Interviewer: The starting design is a 63-residue minibinder against prefoldin subunit 3 from Paramuricea clavata.

The target sequence is: MATEKAGETTSSQEIIEKKHRGIPEATFLEHVDAFMKTDGSDGAESVLRRLDEQHQKYKFMELNLMAKKQKLQGQIPDLKSTYEMVKLLKEKKEQSRILSTQFLLSDQVYVNASIPPTDKVCLWLGANVMLEYNIDEADKMLSRNLESAKKTLETVENDLGFLKDQYVTTEVNMARVYNWDVKRRQALKAAS

The binder starts as: GRIVIDASNPDLQELFIFLEQFRANGGDIDDLSPETLRFLRELARRGGLTPEQFRRILREMAQ

Modelled complex:
Amino acid sequence: MATEKAGETTSSQEIIEKKHRGIPEATFLEHVDAFMKTDGSDGAESVLRRLDEQHQKYKFMELNLMAKKQKLQGQIPDLKSTYEMVKLLKEKKEQSRILSTQFLLSDQVYVNASIPPTDKVCLWLGANVMLEYNIDEADKMLSRNLESAKKTLETVENDLGFLKDQYVTTEVNMARVYNWDVKRRQALKAAS
Amino acid sequence: GRIVIDASNPDLQELFIFLEQFRANGGDIDDLSPETLRFLRELARRGGLTPEQFRRILREMAQ
Repeated sequence: MATEKAGETTSSQEIIEKKHRGIPEATFLEHVDAFMKTDGSDGAESVLRRLDEQHQKYKFMELNLMAKKQKLQGQIPDLKSTYEMVKLLKEKKEQSRILSTQFLLSDQVYVNASIPPTDKVCLWLGANVMLEYNIDEADKMLSRNLESAKKTLETVENDLGFLKDQYVTTEVNMARVYNWDVKRRQALKAAS
Repeated sequence: GRIVIDASNPDLQELFIFLEQFRANGGDIDDLSPETLRFLRELARRGGLTPEQFRRILREMAQ
């Protein structure tokens, strides 16, 4: 059995791209000559085409993640405000005190509202789904939702950083393959 | 009389968008693959739904 081939080139690794969180890894081509003899045996033009396709894939992923980042950045302040309102309702319930607040009717017009202590709230969750929670359940759910959204944003930001590293590596690899091919063609002309 | 709070969140938004689009395209929720169900169940869990609430929502959307 060829240990080099069995250990280094398992069929699953050759068939499945190495990925980090669904983002393919770009491997820096330190030894372009060796790469071109194995994975690049079909020529520099074919290799450059594959690298360009992968570069375009990274740019597409970047656009999608940037859109997700922007959406989360808009949603987190809303989640925070909602959680703070429920936290305040919980505090007033525990104190058996009325919550006095100003309610916005329209641009620059407010009215005073008095909210008696309450132990239940209805949470509108979207898509015409409304569920009743006691205030302690609502507090826990909204705290968890806010933390989940913050963690998702952090993951998206880390993925964007990883993506940038990958498409930069791909750009460097393209330049290295191109320069290798120029040198190869010049050497072939000199030998003829 | 009830206090109603908008508590939509990214996970539940993704869940509901998927379910509405799936049904609107003529999909049968009873035919969802196990992989898709695991993904939707995870969205529901992160969004704060209990397993019973998730099953109830699926049932209502399957009509």

How does it sit?

Designer: Every structure and outcome here comes from computer prediction, not from laboratory measurement. The binder lays its strand alongside a target strand, with I3, I5 and A7 making backbone hydrogen bonds to the target's C122 and W124. Its first helix reaches the target's L72, Q75 and the stretch from L125 to V129, while its third helix rests on the target's V129 and L131.

Interviewer: What happens with I5L+Q13A+Q53A?

Designer: Predicted affinity falls. Originally, the binder's I5 packs against the target's V121 and L123, Q13 hydrogen-bonds to target Q75, and Q53 leans on target L131. Alanine can neither make that bond nor reach as far, but the variant has no reliable pose, and the three effects cannot be separated.

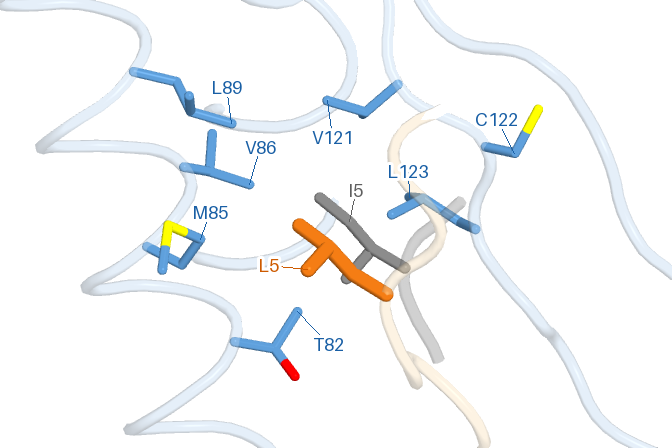
I5L near the target's M85, V121 and L123, with the old side chain gray, the new one orange and target residues blue. Throughout, dashed lines are the polar contacts of just the one model drawn; the text follows the consensus of the predictions, so the two can differ.

Interviewer: And D6G+A7N+G48E?

Designer: The calculation strongly disfavors it. The binder's D6 and A7 normally sit against the target's W124 and L123, while loop residue G48 only grazes target M141, R144 and N145. Glycine may loosen the strand, and asparagine puts a polar group beside a leucine, though without a dependable pose these are inferences.

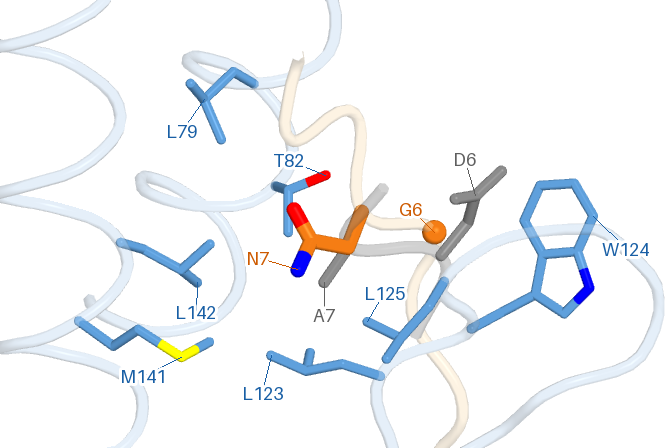
D6G and A7N beside the target's T82, L123 and W124.

Interviewer: How does D6S+F16L+L49F fare?

Designer: It is predicted to bind much more weakly. In the starting design, the binder's F16 covers the target's L125, G126, A127 and V129, a surface leucine may fill less well. Serine also shortens the side chain against target W124, and phenylalanine enlarges a loop residue close to target L131. The new arrangement is uncertain, so no single change takes the blame.

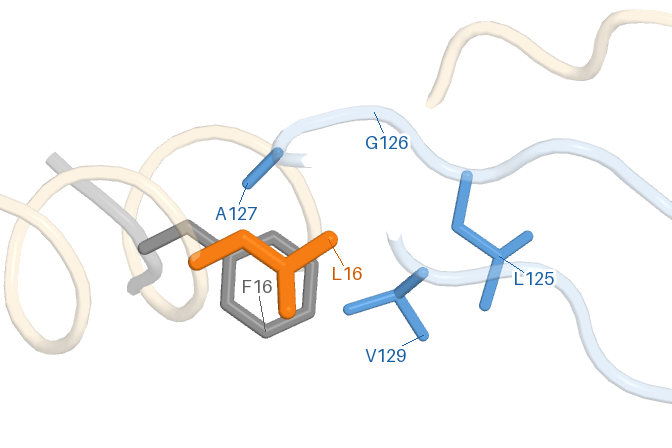
F16L by the target's L125, G126, A127 and V129.

Interviewer: What about I3V+I5F+D11E?

Designer: It underperforms badly in silico. The binder's I3 and I5 normally form a hydrophobic face against the target's L89, V121 and L123. Shrinking one and enlarging the other could upset that fit, while the longer glutamate might disturb D11's hydrogen bond to target S148. No trustworthy pose emerges to settle it.

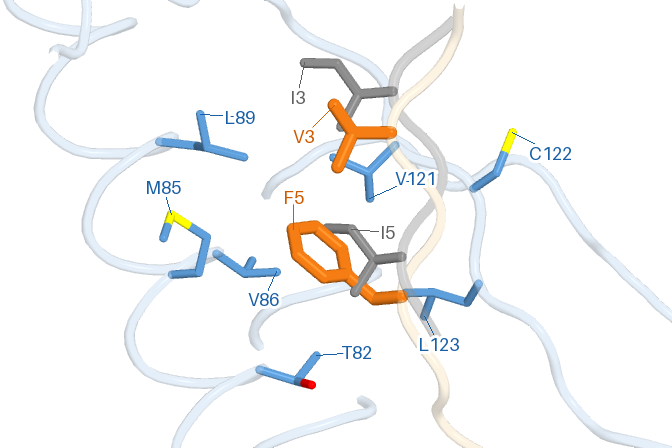
I3V and I5F among the target's M85, L89, V121 and L123.

Interviewer: What does R2T+D6G+L12V do?

Designer: Predicted affinity drops sharply. Threonine cannot reproduce the salt bridge from the binder's R2 to the target's E132. Glycine removes the side chain lying on target W124, and valine offers target L125 less reach than L12 does. Any could contribute, as the variant's placement is unresolved.

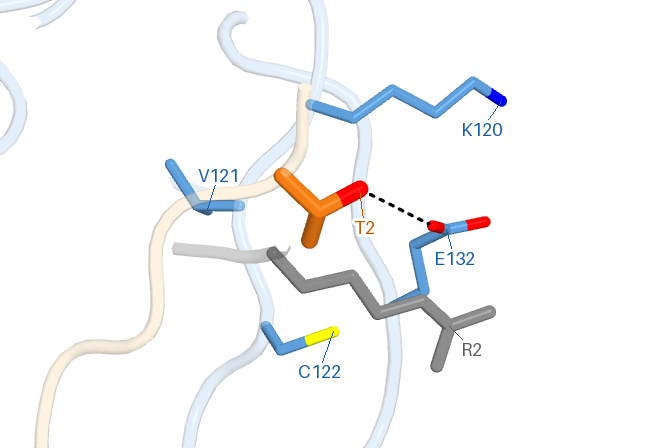
R2T near the target's C122 and E132.

Interviewer: And S8N by itself?

Designer: It is heavily disfavored by the calculation. The binder's S8, in the loop after the strand, makes a backbone hydrogen bond with the target's W124. Asparagine has the same backbone atoms, so that contact does not explain the result. Perhaps the larger side chain crowds the turn, but there is no firm pose to check.

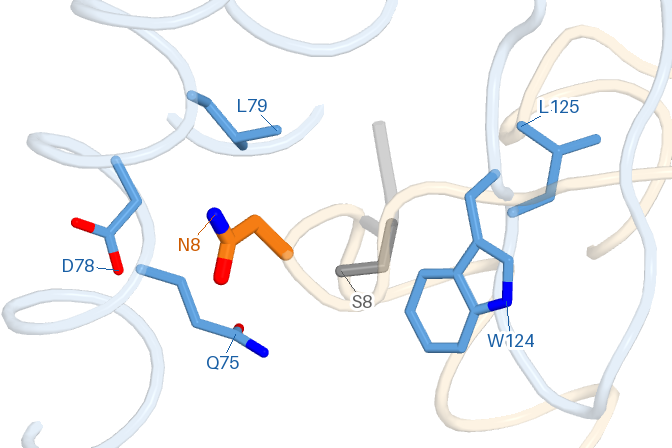
S8N, laid onto the earlier design's pose, near the target's Q75, L79 and W124.

Interviewer: How about R2K+I5V+A7L?

Designer: Binding is predicted to be far weaker. Lysine keeps the binder's positive charge near the target's E132, but valine trims the strand's hydrophobic face, and leucine adds bulk where A7 meets target L123. Crowding there is plausible, though the model cannot place this variant with confidence.

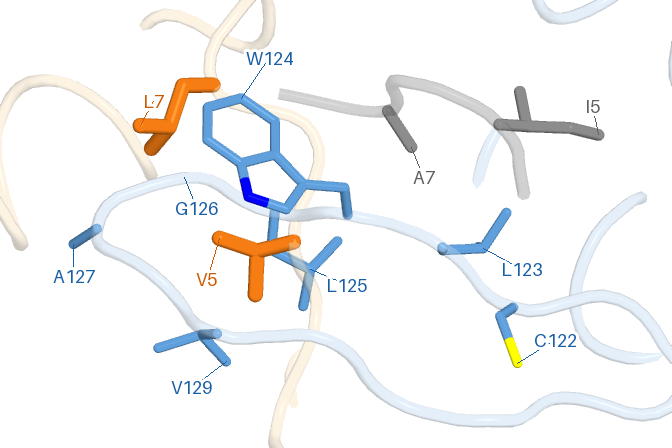
I5V and A7L, laid onto the earlier design's pose, along the target's C122 to G126.

Interviewer: What does Q13A do alone?

Designer: Predicted affinity falls. Alanine removes the amide that the binder's first helix uses to hydrogen-bond with the target's Q75. The new pose is uncertain, but this isolated change suggests the glutamine matters. It could also account for the decline with I5L+Q13A+Q53A.

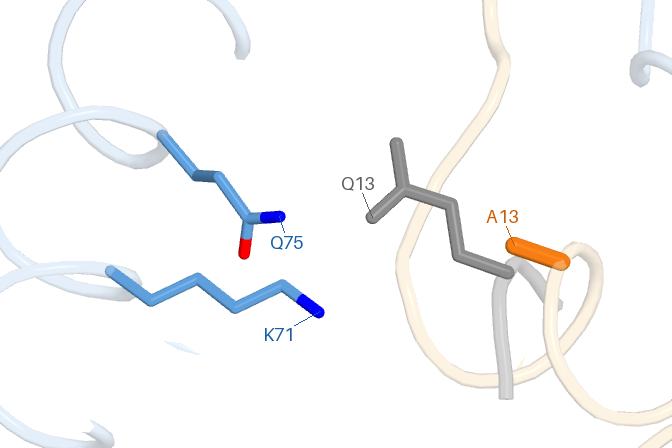
Q13A near the target's K71 and Q75.

Interviewer: And A7V+F16I+E20L?

Designer: That variant underperforms by a wide margin in silico. Valine adds branching where the binder's A7 meets the target's L123, isoleucine replaces the flat ring over target L125 to V129, and E20 hardly reaches target A127 to begin with. Poorer shape matching is a reasonable guess, with no reliable pose to support it.

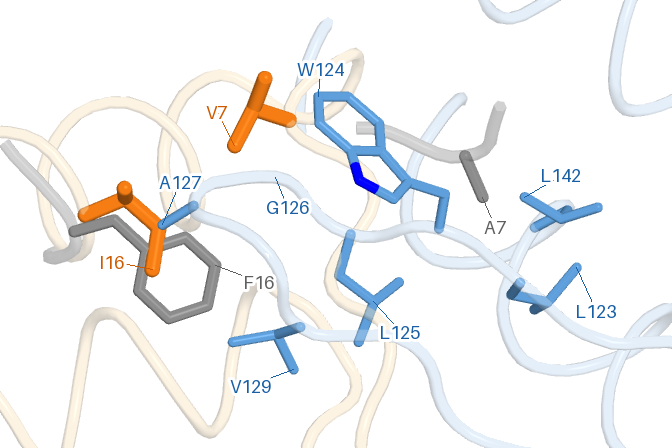
A7V and F16I, laid onto the earlier design's pose, by the target's L123, L125 and V129.

Interviewer: Where does V4I+R46L+Q53Y land?

Designer: Far below the current lead, still the starting design, in predicted affinity. The binder's V4 and Q53 pack against the target's M130 and L131, and R46 just brushes target N145 and S148. Larger residues at the two packed positions may not fit, but the docking is too uncertain to tell.

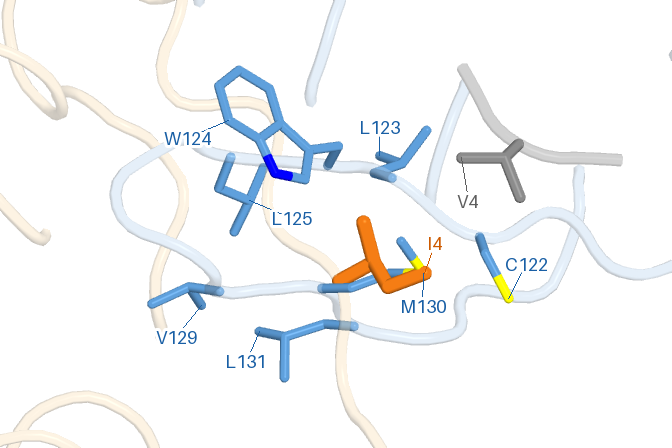
V4I, laid onto the earlier design's pose, near the target's C122, W124 and M130.

Interviewer: What about L49M?

Designer: The calculation disfavors it strongly. The binder's L49 makes only glancing contact with the target's L125, L131 and Y133, and the variant has no settled pose, so the contacts do not explain this. Leucine may help hold the binder's own loop in shape.

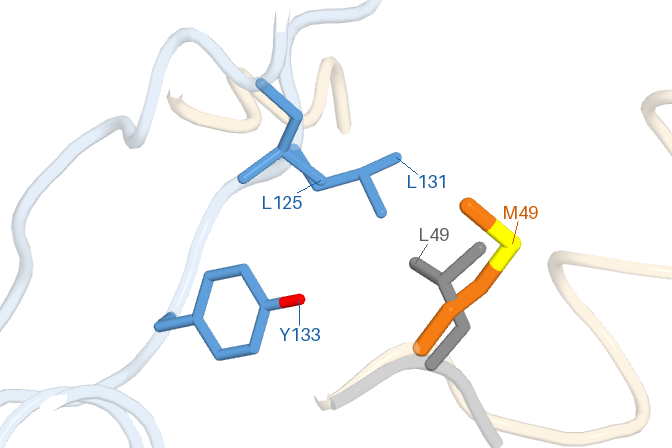
L49M, laid onto the earlier design's pose, near the target's L125, L131 and Y133.

Interviewer: And E60Q?

Designer: Predicted affinity is essentially unchanged. Neither glutamate nor glutamine at this spot on the binder's third helix keeps a steady target contact, so the charge appears to matter little. The change is not carried forward.

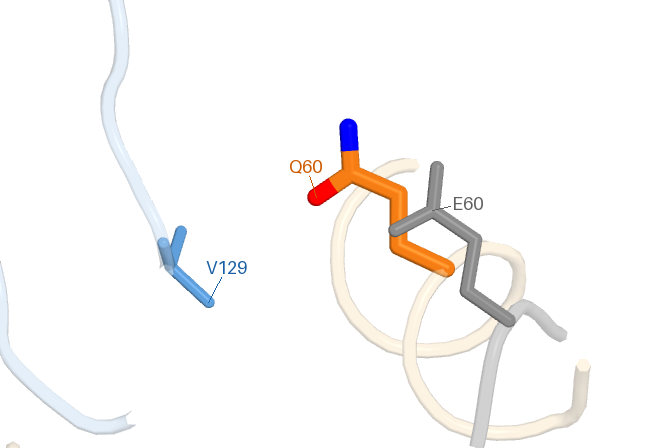
E60Q with the target's V129.

Interviewer: What happens with I5L+D6K+G48S?

Designer: It is predicted to bind more tightly, and becomes the current lead. The binder's L5 keeps the backbone pairing but packs against the target's helical T82 and M85 instead of V121 and L123. K6 retains its contacts with target W124 and T82 and adds packing against target D78, an acidic neighbor that should suit lysine better than aspartate.

The binder's S48 now packs on the target's M141 and hydrogen-bonds to R144 and N145, which glycine only grazed. Nearby, the binder's R45 and G47 gain backbone hydrogen bonds to the same two residues, although R45 brings like charge close to target R144.

Interviewer: Is anything given up?

Designer: The binder's I3 leaves target T118, S8 loses its backbone bond to target W124, and D11 loses its bond to target S148. The predicted gain belongs to the three changes together, since none appears alone.

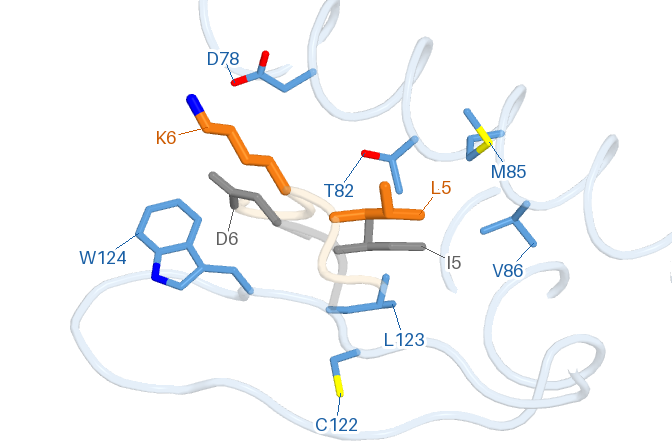
I5L and D6K beside the target's D78, T82, M85 and W124.

Interviewer: On that lead, what does F16A+Q53A+I57L do?

Designer: Predicted affinity falls steeply. The binder's A16 still touches the target's L125, G126 and V129 but loses A127. A53 scarcely reaches target L131, and L57 shifts from target V129 to L131. Elsewhere, the binder's K6, P10 and Q13 lose their contacts with the target's D78, L72 and Q75, respectively. Thinner packing seems to loosen the wider interface, and these changes are dropped.

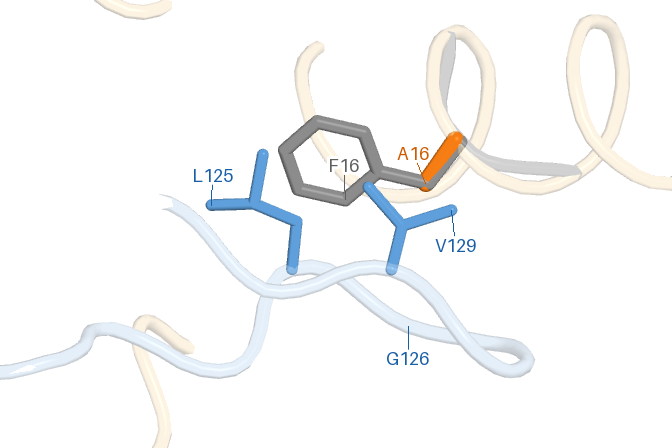
F16A by the target's L125, G126 and V129, with the old binder laid onto the new pose.

Interviewer: And N9H?

Designer: Predicted affinity rises sharply, and this variant takes the lead. In the previous lead, the binder's loop residue N9 only skims the target's Q75, L79 and N145. Histidine packs against target N145 and hydrogen-bonds to both its backbone and target S148. A ring that can donate and accept hydrogen bonds appears well suited to this polar stretch of helix, and as the only change, it earns the credit.

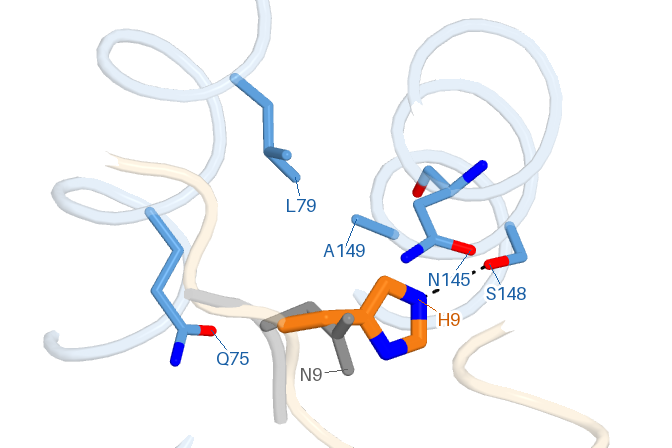
N9H near the target's Q75, L79, N145 and S148.

Interviewer: Which design is best overall?

Designer: The one carrying I5L+D6K+N9H+G48S. It far outperforms the start in silico, with a confidently predicted interface.

Its sequence is: GRIVLKASHPDLQELFIFLEQFRANGGDIDDLSPETLRFLRELARRGSLTPEQFRRILREMAQ

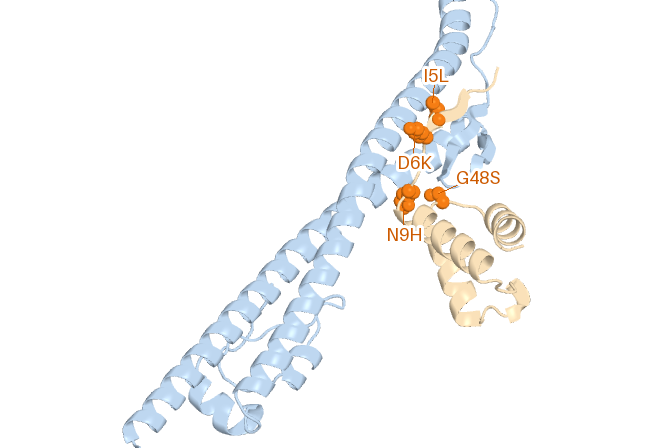
The whole final complex, with the target pale blue, the binder pale orange and side chains that differ from the start as orange spheres.

Interviewer: So what does this target want from a binder?

Designer: The predictions favor a strand paired with the target's C122 and W124, with aliphatic side chains at binder positions 3 to 5, lysine at 6 beside target D78, and small residues at 7 and 8. They favor histidine at 9 and serine at 48 against the target helix around N145, and glutamine at 13 for target Q75. Packing over the target's L125 to L131 comes from the binder's L12, F16, Q53 and I57.

The clearest changes to avoid are S8N, Q13A and L49M, each disfavored alone. Glycine at binder position 6, extra bulk at 7 and loss of the ring at 16 also look unfavorable, though that evidence comes only from combined changes.